# Fitting a nanobody to a Roadblock/LAMTOR2 domain

How does a binder cover greasy side chains without stranding the charges beside them? That was the problem posed by this site on a Roadblock/LAMTOR2 domain-containing protein from Pleurotus. Its helices and strands offered hydrophobic surface, while nearby loops carried acidic and basic groups that need either water or a polar partner.

The target sequence: MSTPEIDHTLSLLSSHRTVLGYVVLSRGHPHGIVRQSGVIFDGEHGRKYAIAIGKIMESVQSSLEDLSDDPNGGDEVRFLRIRTKRHEIMVSPDDKYLLAVLHDPAS

The starting nanobody: QWQLVESGGGLVQAGGSLRLSCTASGFTKDNKLTGWYRQTAGNEREWVAFILGVTYIFYADSVKGRFTISRDNAKNTVYLQMNSLKPEDTAVYYCAAVSITRLKISWGQGTPVTVSS

Predicted starting complex, target first:
């Protein structure tokens, strides 16, 4: 199964009325945008928003790692949900990338 | 490497219920975009439901109100509760998990569901 199949699956996310957009970011520094959908991620403001989400996720991960002396013993973020005044941001990290989905929580 | 194992399929009369399970084994299964597709003979796989995290849930229009997807992270399992089953729900049901790192979908082998009138 190939790249067109995953793009189709991600597009199903964008087709739901509550989803404002999604982004796939590379983890590490600097965050690169691999995939995006939704006008909220367009333009310079949208790019900055996507990068900010990546920074937030890695900051949470780093803070949890600071609780452990063992490089492989620290806890790992598996899902991050951020409810803001305007939106809800759902971040699903993976090894090299993360998926972030913005949606309207009023629905 | 990820393995997805479906269970819970079978034969049921229209109006009945079944609960499908999809258990993942291998590394990092929690909170991925996971869901169900189904396929009838001679047709493309049809999306049924997705779950992201625990609470962000999407359904195909044809199953809304009848099917419920849920997740038990302690068991690394995603469930599809199918109620008010109709003969048109007859299909092989596949569990699907999106691997963002590999940019692909991992599929289970499928569990057949037959709804008799």
């Amino acid at each position: 199964m190939s790249t067109p199949e995953i793009d189709h699956t991600l597009s199903l996310l964008s087709s739901h009325r509550t989803v404002l957009g999604y982004v796939v970011l590379s983890r590490g520094h600097p965050h690169g945008i691999v995939r995006q959908s939704g006008v909220i991620f367009d333009g310079e403001h949208g790019r900055k928003y996507a990068i900010a989400i990546g920074k937030i996720m890695e900051s949470v991960q780093s803070s949890l790692e600071d609780l452990s002396d063992d490089p492989n013993g620290g806890d790992e973020v598996r899902f991050l949900r951020i409810r803001t005044k305007r939106h809800e941001i759902m971040v699903s990290p993976d090894d090299k990338y993360l998926l972030a989905v913005l949606h309207d929580p009023a629905s | 490497q990820w393995q997805l194992v479906e269970s819970g399929g079978g034969l049921v009369q229209a109006g009945g219920s079944l609960r499908l399970s999809c258990t993942a084994s291998g590394f990092t299964k929690d909170n991925k975009l996971t869901g169900w597709y189904r396929q009838t003979a001679g047709n493309e796989r049809e999306w049924v439901a997705f779950i992201l995290g625990v609470t962000y849930i999407f359904y195909a229009d044809s199953v809304k109100g009848r099917f419920t997807i849920s997740r038990d992270n302690a068991k690394n399992t995603v469930y599809l509760q199918m109620n008010s089953l109709k003969p048109e729900d007859t299909a092989v049901y596949y569990c699907a998990a999106v691997s963002i790192t590999r940019l692909k979908i991992s599929w289970g082998q499928g569990t057949p569901v037959t709804v008799s009138s």

Every structure and binding effect here was computed, not measured. Residues are numbered sequentially along each chain, not by an antibody scheme. A script chose the changes, all in the nanobody, and applied them to the best design so far, called the parent.

## D30->W + N31->H

In CDR1, D30 formed a salt bridge with target R78, while N31 lay against target R78 and F79 and hydrogen-bonded to the R78 backbone. Together, the changes were predicted to destabilize the complex. The variant could not be placed reliably, so the loss of those polar interactions is only a possible explanation.

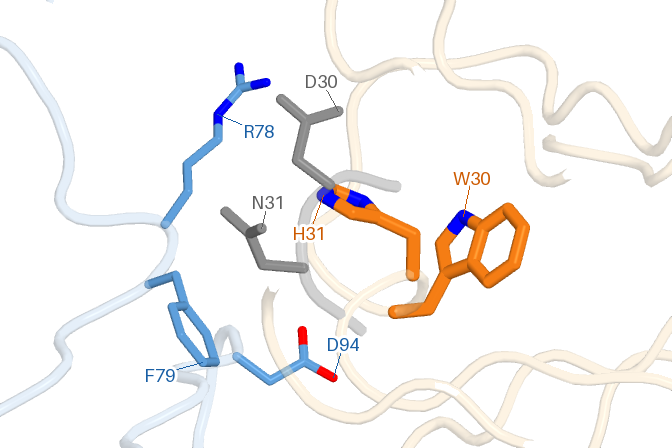
D30->W + N31->H laid onto the parent's pose, with old side chains in gray, new ones in orange and target R78, F79 and D94 in blue. Only one of the repeated predictions is pictured each time, with dashes for its possible hydrogen bonds; the description keeps to bonds found in a majority of the models.

## F58->I + I105->N

F58 in CDR2 touched target L13, H16 and V19, and I105 in CDR3 rested against target E5. Computed binding went up, and this variant became the parent.

I58 kept contact with target L13 and H16. N105 hydrogen-bonded to target E5 through its backbone and also to target T9, which lost its bond to binder Y37. Asparagine may have suited this polar stretch of helix, though either change could have supplied the gain.

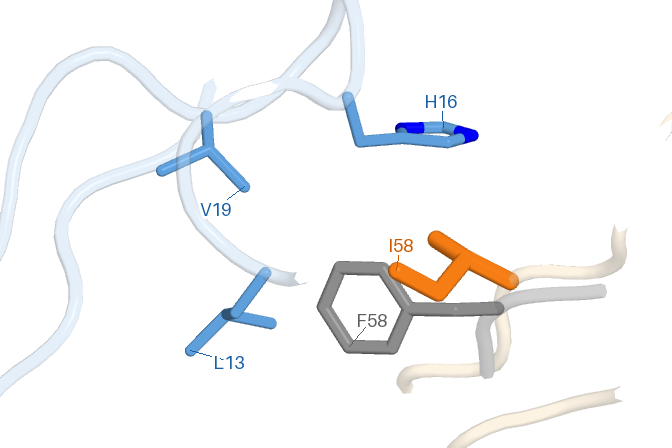
F58->I beside target L13, H16 and V19.

## D30->W + L103->Y

D30 paired with target R78, whereas L103 in CDR3 only grazed target I6. Predicted binding was weaker. Y103 reached target M1, I6, V34 and Y97, but W30 found no lasting partner. The added aromatic packing may not have repaid the lost salt bridge.

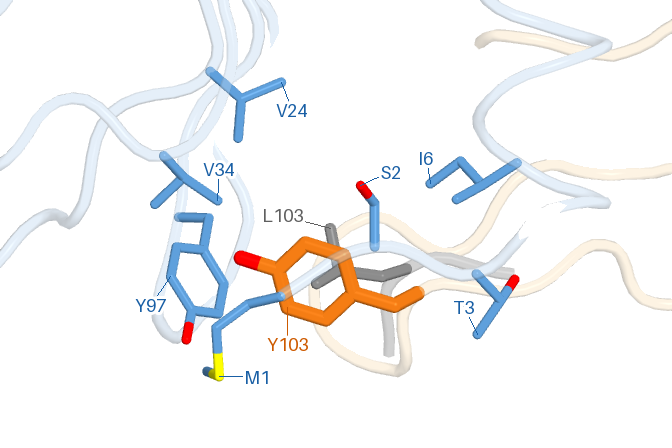
L103->Y among target M1, T3, I6, V34 and Y97.

## S99->K + T101->L

In CDR3, S99 brushed target D94, and T101 hydrogen-bonded to target D94 and the backbone of D95 and K96. The pair was expected to hurt. K99 made no stable contact, and L101 leaned on target K96 and Y97 without those bonds. Leucine has no hydroxyl, which probably made it a poorer match for this polar loop.

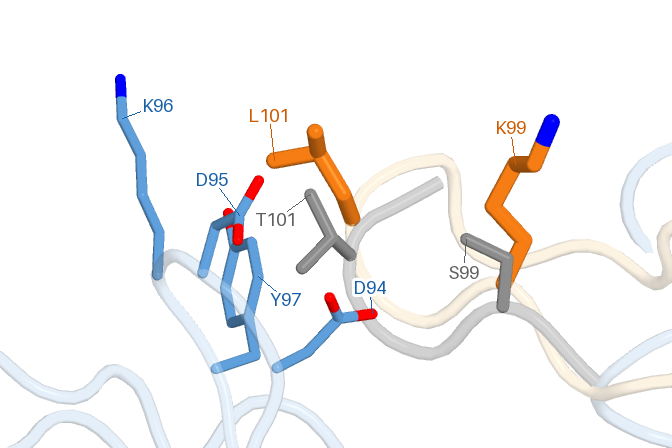
S99->K + T101->L near target D94, D95, K96 and Y97.

## N31->L + I58->S

In the parent, N31 touched target F79, and I58 sat against target L13 and H16. Computed binding dropped sharply.

S58 hydrogen-bonded to target H16 but left L13, and L31 had no steady partner. The salt bridges from binder D30 and K32 disappeared, although binder K29 gained one with target E76. A rearranged CDR1 and reduced hydrophobic cover on the helix could both have contributed.

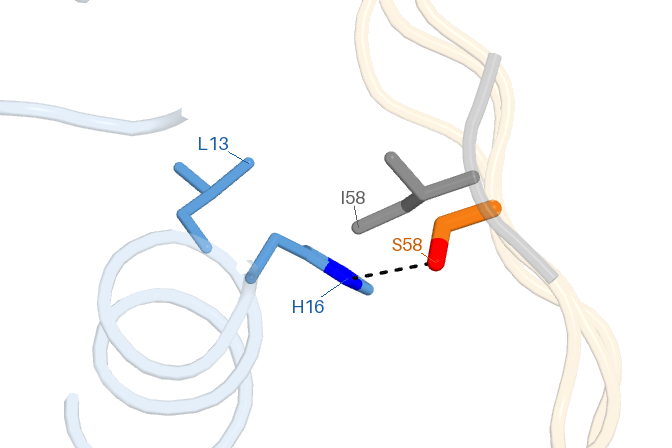
I58->S next to target L13 and H16.

## I100->K + L103->E

I100 in CDR3 nestled among target V24, Y97 and L99, while L103 skimmed target I6. These changes were predicted to destabilize the complex severely. No trustworthy pose emerged, but a likely cost was bringing charged lysine to a hydrophobic patch, where it would shed water with little in return.

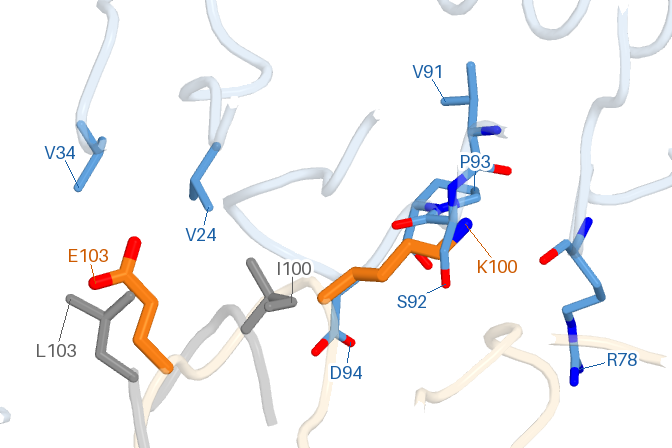
I100->K + L103->E laid onto the parent's pose, near target V24, V34, S92 and D94.

## F50->H + G53->N

In CDR2, F50 covered target T9, L12 and L13, and G53 made only glancing contact with target F79. Predicted binding weakened.

H50 retained only target T9, while N53 settled against target F79. Binder T55 also lost its hydrogen bond to target R81. The smaller, more polar histidine ring plausibly left the helix's leucines less well covered.

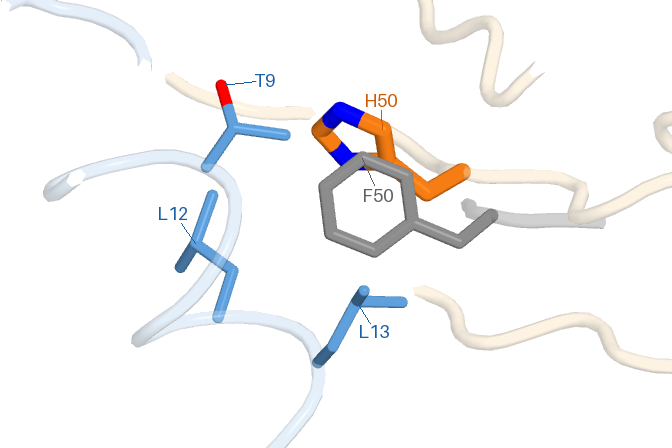
F50->H facing target T9, L12 and L13.

## N31->Q + V98->F

N31 contacted target F79, and V98 in CDR3 contacted target I6. Computed binding went down.

F98 kept target I6 and added T9, but Q31 held no consistent contact. Binder D30 lost its salt bridge to target R78, and binder K32 moved against target R78 and F79. Disturbance in CDR1 may have outweighed any benefit from the larger ring.

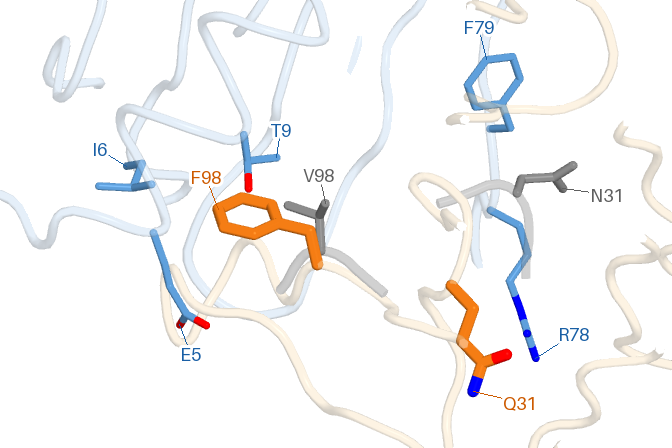
N31->Q + V98->F with target I6, T9, R78 and F79.

## T101->S + N105->V

T101 gripped the target loop from D94 to K96, and N105 hydrogen-bonded to target E5 and T9. This combination was expected to hurt binding.

S101 kept the bonds to target D94 but not those to the D95 and K96 backbone. V105 lay against target E5 and I6 without hydrogen bonds, and binder K32 lost its salt bridge to target D94. These polar losses may have mattered, but this variant alone could not apportion the cost.

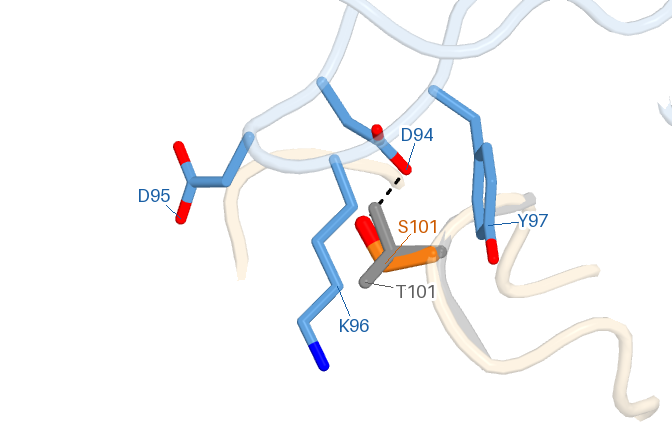
T101->S beside target D94, D95, K96 and Y97.

## L52->A + L103->A

L52 in CDR2 fitted against target F79, M90 and V101, while L103 scarcely reached target I6. With both trimmed, predicted binding was weaker.

A52 only brushed target F79 and M90, and A103 met target M1 and T3. Alanine at 52 was probably too short to fill the space over these hydrophobic residues, though CDR1 lost contacts as well.

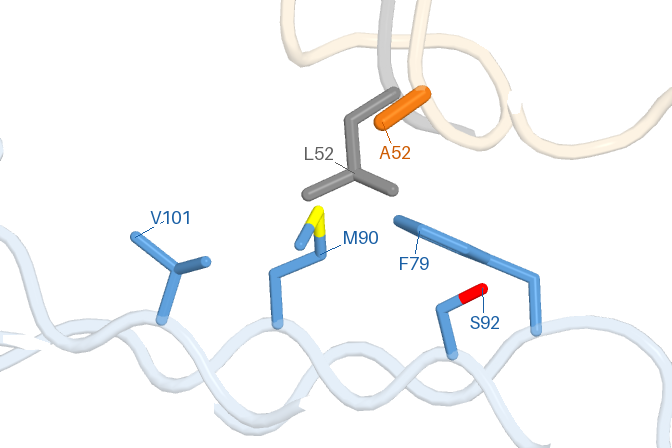
L52->A opposite target F79, M90, S92 and V101.

## Y56->R + K104->S

Y56 in CDR2 hydrogen-bonded to target T18 and pressed against target V19, M90 and H103. K104 in CDR3 lightly touched target E5 and I6. Computed binding fell steeply. The variant's position was too uncertain to assign contacts, but a flexible, charged arginine would plausibly substitute poorly for a ring in that partly hydrophobic setting.

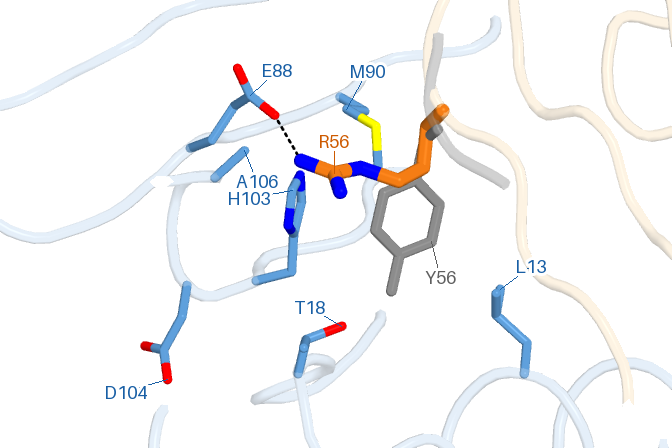
Y56->R with target L13, T18, M90 and H103.

## L33->D + F50->Y

L33 in CDR1 touched target L99, and F50 spanned target T9, L12 and L13. The changes were predicted to destabilize the complex greatly.

D33 hydrogen-bonded to target S92 and left L99, while Y50 lost target L12. Both changes brought polar groups to greasy surfaces, and the new bonding probably did not cover the cost of removing their water.

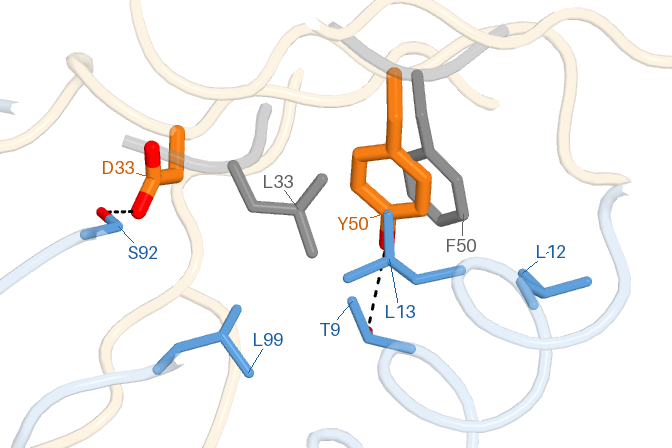
L33->D + F50->Y near target T9, L12, L13, S92 and L99.

## T101->S + N105->A

T101 bonded to the target loop around D94, and N105 to target E5 and T9. Predicted binding was essentially unchanged, and the parent was retained.

S101 kept a backbone bond to target D94, A105 touched target I6, and binder L52 and Y56 gained packing. With serine at 101, alanine thus fared better at 105 than valine had. The gains in CDR2 may have offset the lost hydrogen bonds.

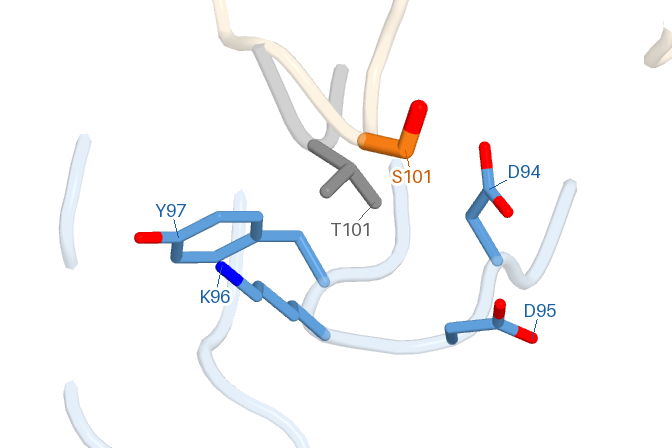
T101->S alongside target D94, D95, K96 and Y97.

## I100->D + K104->R

I100 occupied the patch formed by target V24, Y97 and L99, and K104 hardly met target E5 and I6. This pair was expected to hurt badly, and it yielded no dependable pose. Variants with either charge at 100 had now fared poorly, suggesting a need for a hydrophobic side chain, although neither change was tested alone.

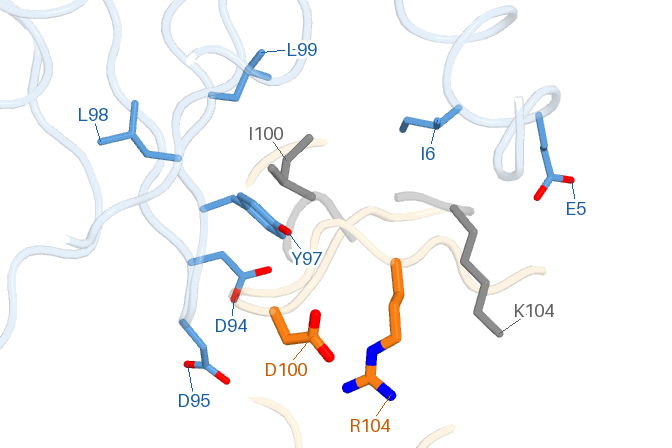
I100->D + K104->R laid onto the parent's pose, near target E5, I6, D94, Y97 and L99.

## I58->L + N105->V

I58 contacted target L13 and H16, while N105 bonded to target E5 and T9. Predicted binding was much stronger, making this variant the new parent.

L58 rested on target H16, and V105 on target E5 and I6. Binder L52 traded target M90 for S92 and L99, and binder T55 added a backbone hydrogen bond to target R81. Because V105 had also appeared in a weaker variant, the gain may reflect L58 or the pair reseating CDR2. The local contacts alone did not explain its size.

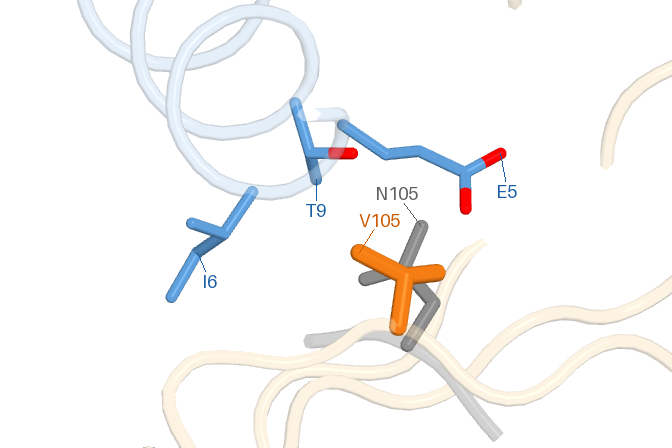
N105->V beside target E5, I6 and T9.

## K29->S + G53->L

In the new parent, K29 in CDR1 formed salt bridges with target E76 and D95, and G53 just reached target F79. Computed binding went down dramatically.

S29 merely grazed target R78. L53 lodged against target F79 and V101, while binder L52 lost target F79 and S92. Removing the charge pairs and displacing a well-seated neighbor were both plausible costs.

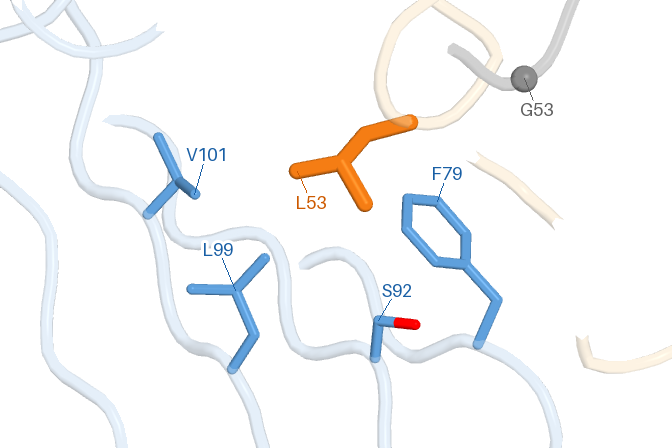
G53->L with target F79, S92, L99 and V101, the parent laid onto the variant's pose.

## The best design: F58->L + I105->V

The best design came from I58->L + N105->V, and its predicted binding was far stronger than that of the starting nanobody. Its interface was modelled with confidence.

The final sequence: QWQLVESGGGLVQAGGSLRLSCTASGFTKDNKLTGWYRQTAGNEREWVAFILGVTYILYADSVKGRFTISRDNAKNTVYLQMNSLKPEDTAVYYCAAVSITRLKVSWGQGTPVTVSS

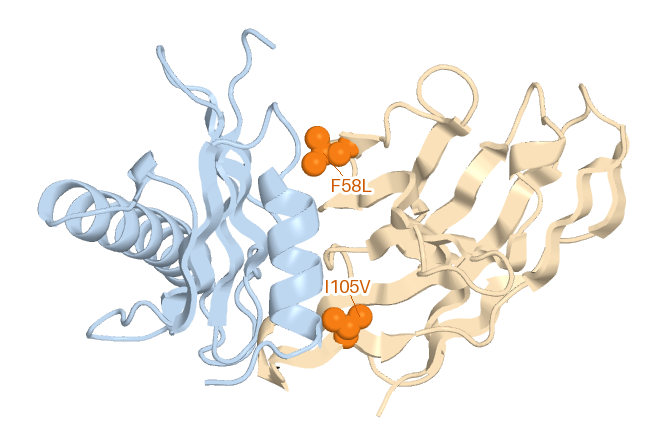
The whole final complex, with the target in pale blue, the binder in pale orange and the side chains of F58->L + I105->V as orange spheres.

## What this target wants

The predictions favored hydrophobic side chains at the heart of the interface: binder F50 on target T9, L12 and L13, binder L52 on target F79 and L99, and binder I100 on target V24, Y97 and L99. They also favored keeping the aromatic binder Y56 against target M90, V101 and H103.

Around that center, the preferred design matched polar groups. Binder T101 bonded to the target loop from D94 to K96, binder T55 to target R81, and binder K29 paired with target E76 and D95. Along the target helix, leucine at binder position 58 with valine at 105 was the best combination tried.

Since changes came in pairs, lessons about single positions remain inferences. Still, the predictions argued against charge at binder positions 33, 56 and 100, more polar rings at 50, shrinking 52, enlarging G53 and disturbing 29 to 31. Larger side chains often added contacts in variants whose computed binding fell, while the largest predicted gain came with two modest aliphatic residues.